# Side-chain swaps in a minibinder against a protostome ferroxidase

The target is a ferroxidase from Protostomia, possibly just one domain of it.

Target sequence: LTDLEYEKLSDKTLDHLSEVFENIFDSGDFSDIDNDITYSNGVLTVNLGPKLGTYVINKQTPNKQIWLSSPVSGPKRYDYMNGTWLYKYDRMSLNQLLHQEFSKMFKKDFKQFFFDLNDN

Starting minibinder: PSMEELKEMRAKFAALKNEFLMELADIREELEEKGGISEKSRATVERIRREAEAAKEKFQELFGGSDSVVARSLRQQFADLERKIAEFQ

Modelled complex:
Amino acid sequence: LTDLEYEKLSDKTLDHLSEVFENIFDSGDFSDIDNDITYSNGVLTVNLGPKLGTYVINKQTPNKQIWLSSPVSGPKRYDYMNGTWLYKYDRMSLNQLLHQEFSKMFKKDFKQFFFDLNDN
Amino acid sequence: PSMEELKEMRAKFAALKNEFLMELADIREELEEKGGISEKSRATVERIRREAEAAKEKFQELFGGSDSVVARSLRQQFADLERKIAEFQ
């Protein structure tokens, strides 16, 4: 992955995920959750309050990776492989992990929100 | 101090925390594999402790009285990192 390719892919991914989370919280009955979604300087923060915690997803340019801190599964480093951001130890994509964790956390299906980038 | 500044501080610390958590995870793996950590790894833990303390002090100086959702989130992130660092004492 060249530096230019990485910047385009990582920016596109974080821009998309920012929209995904905004759309999720605009679409549902989440009034009982103090949520706050911020995307700035290559860092996407999704705060779900003290009970559910905070996701942080950021560019890590020196490694050409995207780094995740999940309140559910902890820190993960994602590499761009086979057309998506993959975690090599379980081969689950960033999108798949977020979808799985949100579905479990909120007991809902969020498939319409999380698959567009990877299934284009 | 403004809400924009507070949100920017949270974004900066969130990125820093991610970086620190990755470094600490690598050091934990070293500890589990080797039964101890190198002098370089111990220096890294101490650097992380110092930088986390400095960020917390700056937050408390500027926003210590804030009760916003953003400030509460940032306090939670400081506490989370402090617990992870303490695992290496």

All structures and binding effects here are computed predictions, not laboratory measurements.

## V69R

What V69R produces is essentially unaltered predicted binding. The binder's Val69, on helix 3, only grazes the target's Asp34 and Asp36. Arginine looks like a natural partner for those acids, but here it just brushes Asp34 without forming a salt bridge. The starting design remains the incumbent, meaning the best so far and the parent of the next mutant.

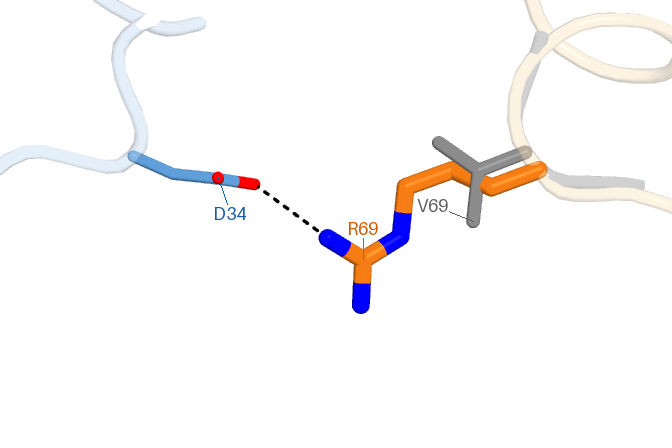
V69R beside the target's Asp34, with the old binder overlaid on the new pose, the old side chain gray, the new one orange and target residues blue. Each close-up shows one of several predicted models, with close polar atoms joined by dashes; a bond that most other predictions lack is treated as absent in the text.

## E8D, R10V, D26S and Q77R

With E8D, R10V, D26S and Q77R, predicted binding weakens, and the mutant has no reliable placement on the target. On helix 1, the binder gives up Arg10's salt bridge to the target's Asp36 and hydrogen bond to Thr38, along with Asp26's salt bridge to the target's Arg77. Its Glu8 and Gln77 contribute little contact beforehand. Losing both ion pairs is a plausible cause, though no swap is tested alone.

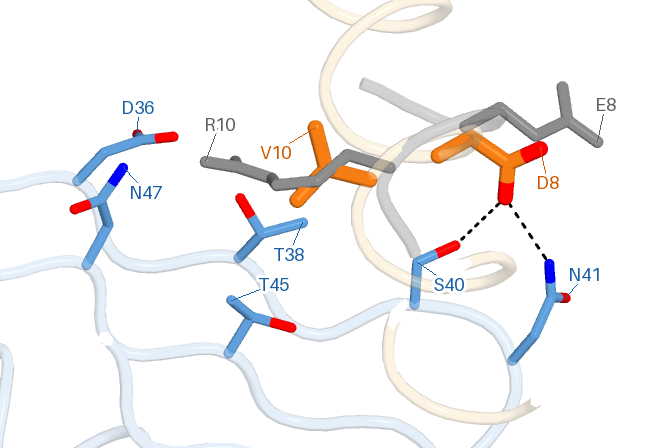
R10V and E8D near the target's Asp36, Thr38, Ser40, Asn41, Thr45 and Asn47.

## K7A, A14L, D26R and V69Y

The prediction places K7A, A14L, D26R and V69Y together below the incumbent, with no dependable pose. The binder's Ala14 lies against the target's Val56, where leucine may not fit, and D26R replaces the acidic partner of the target's Arg77 with a like charge. Either could hurt, and the swaps at the binder's less engaged Lys7 and Val69 can't be cleared.

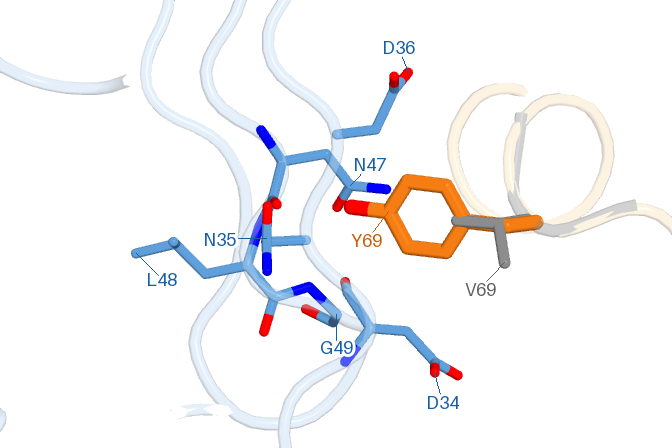
V69Y overlaid on the earlier pose, near the target's Asp34, Asn35, Asp36 and Asn47.

## V70T

The modelled grip of the V70T mutant neither tightens nor loosens appreciably. Neither valine nor threonine at this helix 3 position holds a contact with the target. Elsewhere, the binder's Ala11 settles against the target's Val43, while the binder's Arg72 loses its salt bridge to the target's Asp34. The incumbent stays.

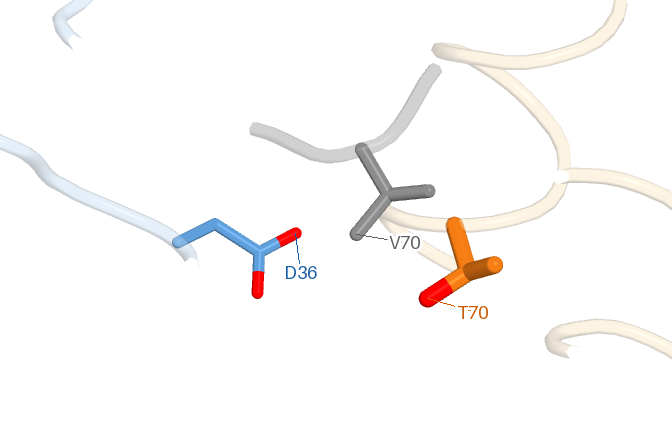
V70T with the target's Asp36.

## V69M

The call on V69M is little or no change in predicted affinity. Methionine reaches further than the binder's valine and rests against the target's Asp36. A nonpolar side chain offers a carboxylate neither charge nor a good hydrogen bond, which may be why the extra contact earns nothing.

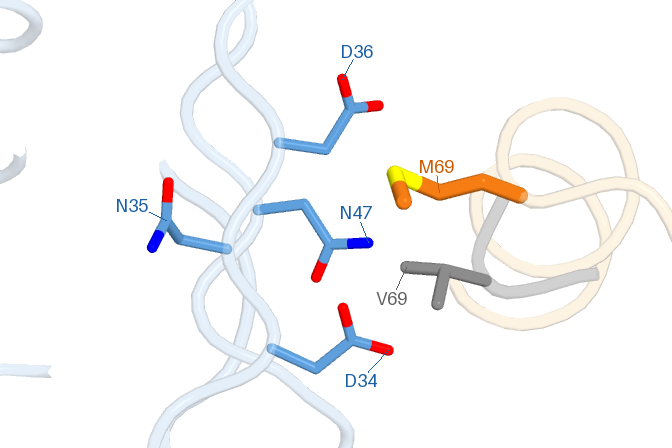
V69M beside the target's Asp34, Asn35, Asp36 and Asn47.

## E8S, A15W, V69R and Q77R

What E8S, A15W, V69R and Q77R produce is weaker predicted binding, with no trustworthy pose. V69R is neutral alone, so suspicion falls on the others or on the combination. The binder's Ala15 skims the target's Val43, and tryptophan could crowd that spot. Q77R, meanwhile, puts a charge near the target's Thr54 and Val56. These effects can't be separated.

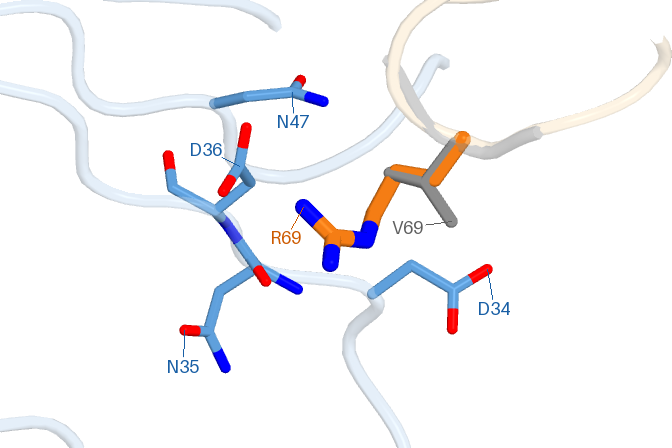
V69R from this mutant, overlaid on the earlier pose near the target's Asp34, Asn35, Asp36 and Asn47.

## K7W, R10H, M22R and D26S

With K7W, R10H, M22R and D26S, binding is predicted to weaken, and the docking becomes uncertain. The binder's Lys7 has no lasting contact, but the other swaps remove both helix 1 salt bridges and Met22, which nestles against the target's Trp67, Pro75, Lys76 and Arg77. Arginine there would also bring positive charge toward two basic residues, so there are several possible culprits.

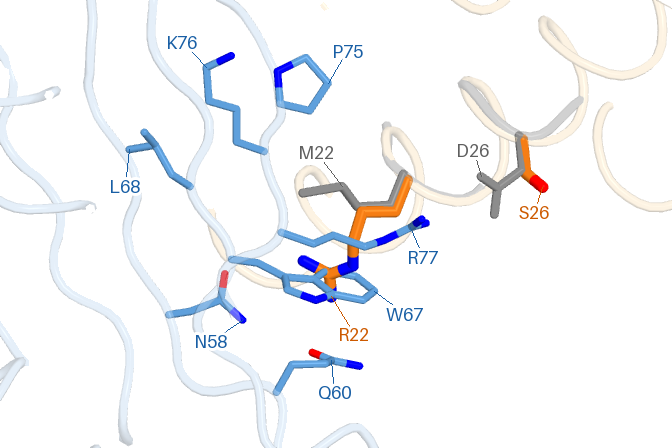
M22R and D26S overlaid on the earlier pose, near the target's Trp67, Pro75, Lys76 and Arg77.

## M22Y

M22Y comes out below the incumbent in predicted binding. This swap isolates the binder's Met22, and the mutant no longer has a convincing pose. Flexible methionine can mould itself to the target's Trp67, Pro75 and the stems of Lys76 and Arg77, which a rigid tyrosine ring probably does less well.

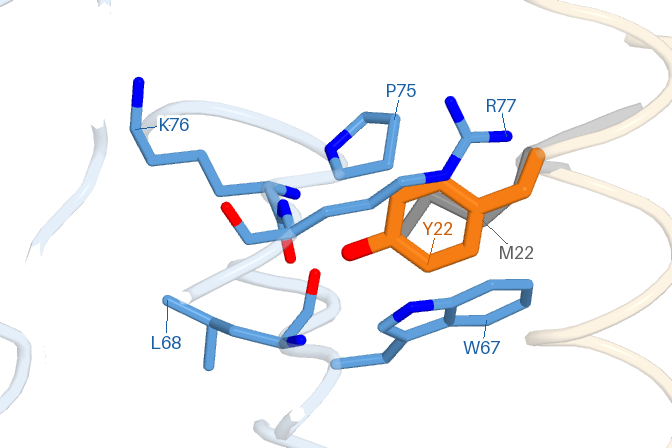
M22Y overlaid on the earlier pose, among the target's Trp67, Leu68, Pro75, Lys76 and Arg77.

## S73K

The predicted grip of the S73K mutant stays about the same. On helix 3, the binder's Ser73 grazes the target's Asn47, while lysine finds no steady partner. As with V70T, the binder gains Ala11's contact with the target's Val43 and loses Arg72's bridge to Asp34, suggesting that this bridge is negotiable. The starting design is still the incumbent.

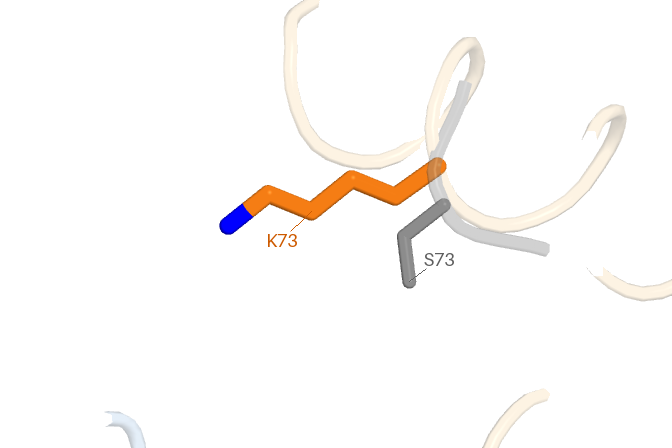
S73K with the old binder overlaid on the new pose and no target residue near enough to draw.

## K17Y

The call on K17Y is a large predicted affinity gain. The binder's Lys17, on helix 1, has no stable contact, whereas tyrosine lightly touches the target's Val56 and Ser69. Earlier in that helix, Lys7 now meets the target's Thr38, and Ala11 meets its Ser40 and Val43.

The ring's own contacts are too light to explain so much, so it may be helping the whole helix seat against the target's strands. This mutant becomes the incumbent.

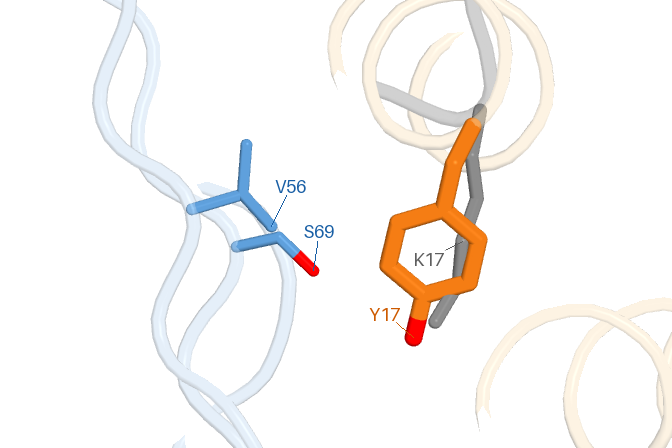
K17Y beside the target's Val56 and Ser69.

## L21K

What L21K produces is much weaker predicted binding, and no reliable pose. The binder's Leu21, on helix 1, makes only glancing contact with the target's Ser69 and Pro75, so the contacts understate its importance. Lysine may put a charge into a sheltered, nonpolar spot or disturb the binder's own packing.

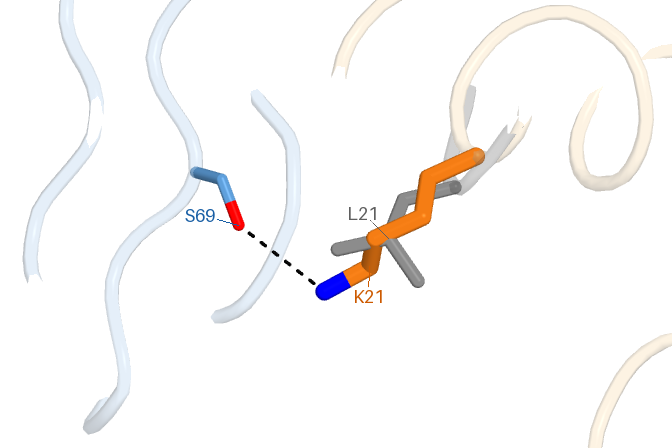
L21K near the target's Ser69.

## Y17N

With Y17N, modelled binding weakens. Asparagine loses the light contacts that the binder's Tyr17 makes with the target's Val56 and Ser69. Next door, the binder's Asn18 loses both its packing against Val56 and its hydrogen bond to that residue's backbone. Since lysine and asparagine both do worse, the ring itself seems useful, perhaps by steadying its neighbour.

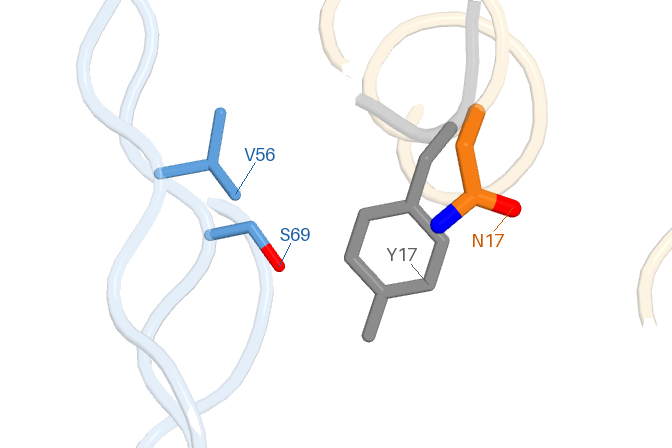
Y17N beside the target's Val56 and Ser69.

## M22E

The prediction puts M22E far below the incumbent, without a credible pose. The binder's Met22 now contacts the target's Leu68 as well as Trp67, Pro75, Lys76 and Arg77. Those last two make glutamate tempting, but methionine's role here is packing, and burying a carboxylate against that surface probably costs more than the nearby charges repay.

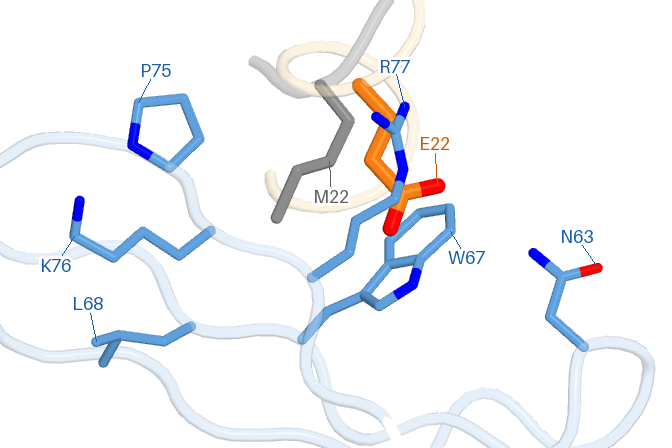
M22E overlaid on the earlier pose, near the target's Trp67, Leu68, Pro75, Lys76 and Arg77.

## M22W

The computed grip of the M22W mutant loosens. Tryptophan keeps contact with the target's Trp67, Pro75, Lys76 and Arg77 but misses Leu68. The binder also loses Ala11's contact with the target's Ser40 and Asn18's hydrogen bond to the Val56 backbone. The ring seems to fit only by shifting helix 1, so hydrophobicity alone isn't enough.

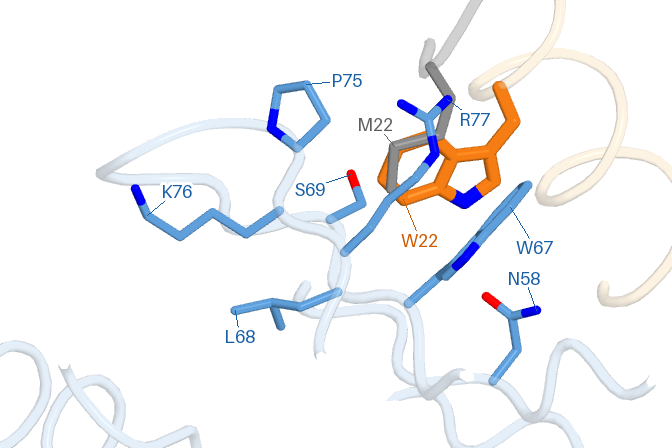
M22W among the target's Trp67, Leu68, Pro75, Lys76 and Arg77.

## E8K, R10K, Y17K and M22I

The call on E8K, R10K, Y17K and M22I is a large predicted affinity loss, with the pose left uncertain. Y17K undoes the earlier gain, and M22I puts a branched side chain at a position sensitive to shape. R10K keeps the charge facing the target's Asp36 but changes the hydrogen-bonding geometry, while E8K reverses a charge that skims the target's Asn41. The blame can't be divided among them.

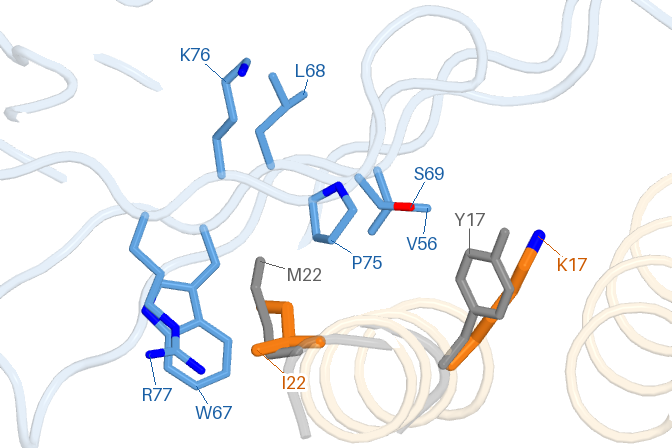
M22I and Y17K near the target's Val56, Trp67, Ser69, Pro75 and Arg77.

## N18Y

What N18Y produces is far weaker predicted binding, with no settled pose. In the incumbent, the binder's Asn18 hydrogen-bonds to the target's Asn58 and to the backbones of Val56 and Trp67, while resting against Val56 and Ser69. A compact amide can donate and accept hydrogen bonds in tight quarters. Tyrosine can't reproduce that arrangement and is probably too large.

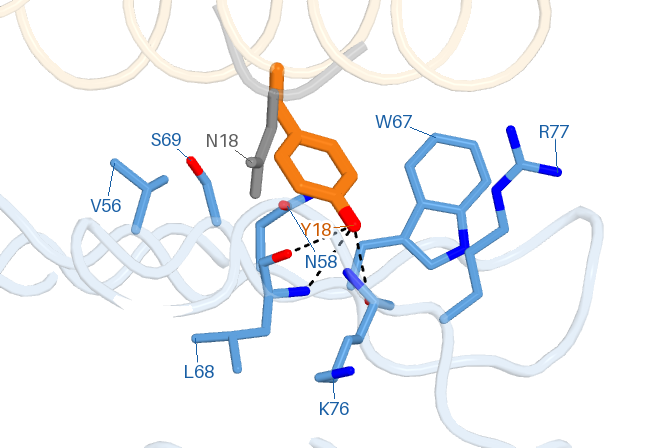
N18Y near the target's Val56, Asn58, Trp67 and Ser69.

## Q76W

With Q76W, predicted binding improves. The binder's Gln76, on helix 3, packs only against the target's Pro50, but tryptophan covers Pro50, Gly53, Thr54 and Pro71. Prolines and glycine make a good bed for a flat aromatic ring, which likely explains the gain.

On helix 1, Tyr17 now packs against the target's Ser69, Asn18 trades packing for a hydrogen bond there, and Leu21 firms up against the target's Pro75. The binder's Lys7 lets go of the target's Thr38. This mutant is the new incumbent, carrying K17Y and Q76W.

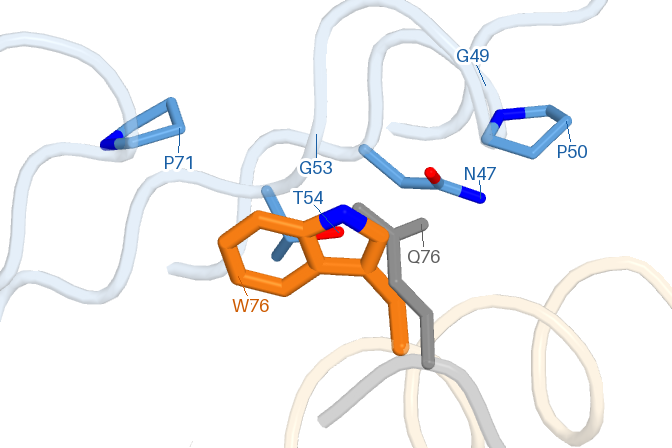
Q76W with the target's Pro50, Gly53, Thr54 and Pro71.

## A11S, L21M, V69R and Q77M

The prediction places A11S, L21M, V69R and Q77M together far above the incumbent. The binder's Val69 only packs against the target's Asp36, whereas arginine lies against both Asp34 and Asp36, forms a salt bridge with Asp34 and hydrogen-bonds to the Asn35 backbone. Its own backbone bonds to the target's Asn47.

The other swaps are quieter. The binder's Met21 keeps leucine's contact with the target's Pro75, Ser11 sits more loosely than alanine by the target's Val43, and Met77 only brushes the target's Val56. The binder's Arg10 shifts its packing from the target's Thr38 to Thr45, and Ser73 loses a hydrogen bond to the target's Thr54.

It's tempting to credit V69R, but it is neutral in the starting design and isn't isolated here. All four swaps go into the new incumbent.

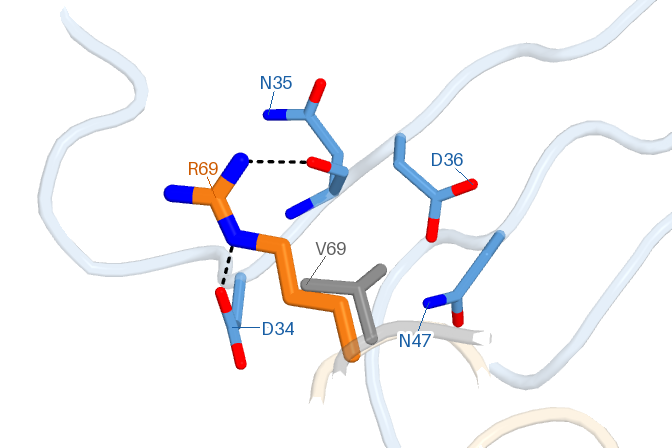
V69R with the target's Asp34, Asn35, Asp36 and Asn47.

## R69N

The modelled grip of the R69N mutant is about level with the incumbent's. Asparagine replaces the salt bridge to the target's Asp34 with a hydrogen bond and keeps the contacts with Asn35, Asp36 and Asn47, while the binder's Met22 picks up the target's Leu68. Positive charge therefore looks unnecessary at the binder's position 69. The incumbent keeps its arginine.

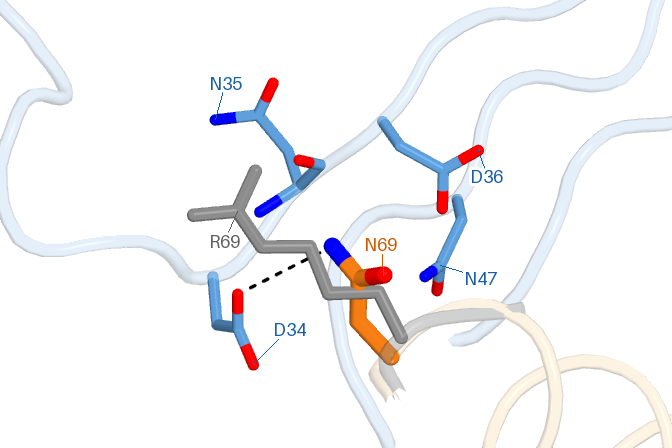
R69N with the target's Asp34, Asn35, Asp36 and Asn47.

## What this target wants from a binder

The best design overall carries A11S, K17Y, L21M, V69R, Q76W and Q77M. Its predicted binding is far better than the starting design's, and its interface is modelled with confidence.

Final sequence: PSMEELKEMRSKFAALYNEFMMELADIREELEEKGGISEKSRATVERIRREAEAAKEKFQELFGGSDSRVARSLRWMFADLERKIAEFQ

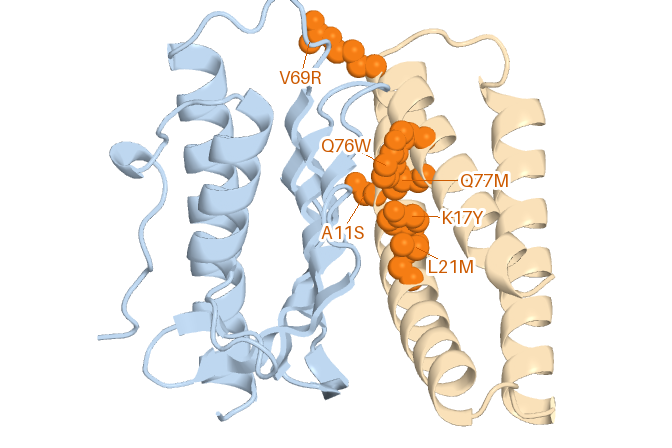
The final complex, with the target pale blue, the binder pale orange and side chains that differ from the start as orange spheres.

On the binder's helix 1, the predictions favor tyrosine at 17 against the target's Val56 and Ser69, and a compact asparagine at 18 to bond with the target's strands. They favor nonpolar leucine or methionine at 21 by the target's Pro75, and flexible methionine at 22 against its Trp67, Pro75, Lys76 and Arg77. The binder's Arg10 and Asp26 pair with the target's Asp36 and Arg77, and its small Ala14 fits against the target's Val56. These three look worth keeping, although they are only ever swapped in groups.

On helix 3, the predictions favor tryptophan at 76 over the target's Pro50, Gly53, Thr54 and Pro71. In the final background, arginine and asparagine serve about equally at the binder's position 69, facing the target's acidic loop. The swaps tried at binder positions 70 and 73 make little difference.

The binder changes to avoid are lysine at 21, glutamate or large aromatics at 22, tyrosine at 18 and loss of the ring at 17. Aromatic rings are predicted to help where they add coverage to a lightly used surface, and to hurt where they replace a side chain that already fits closely.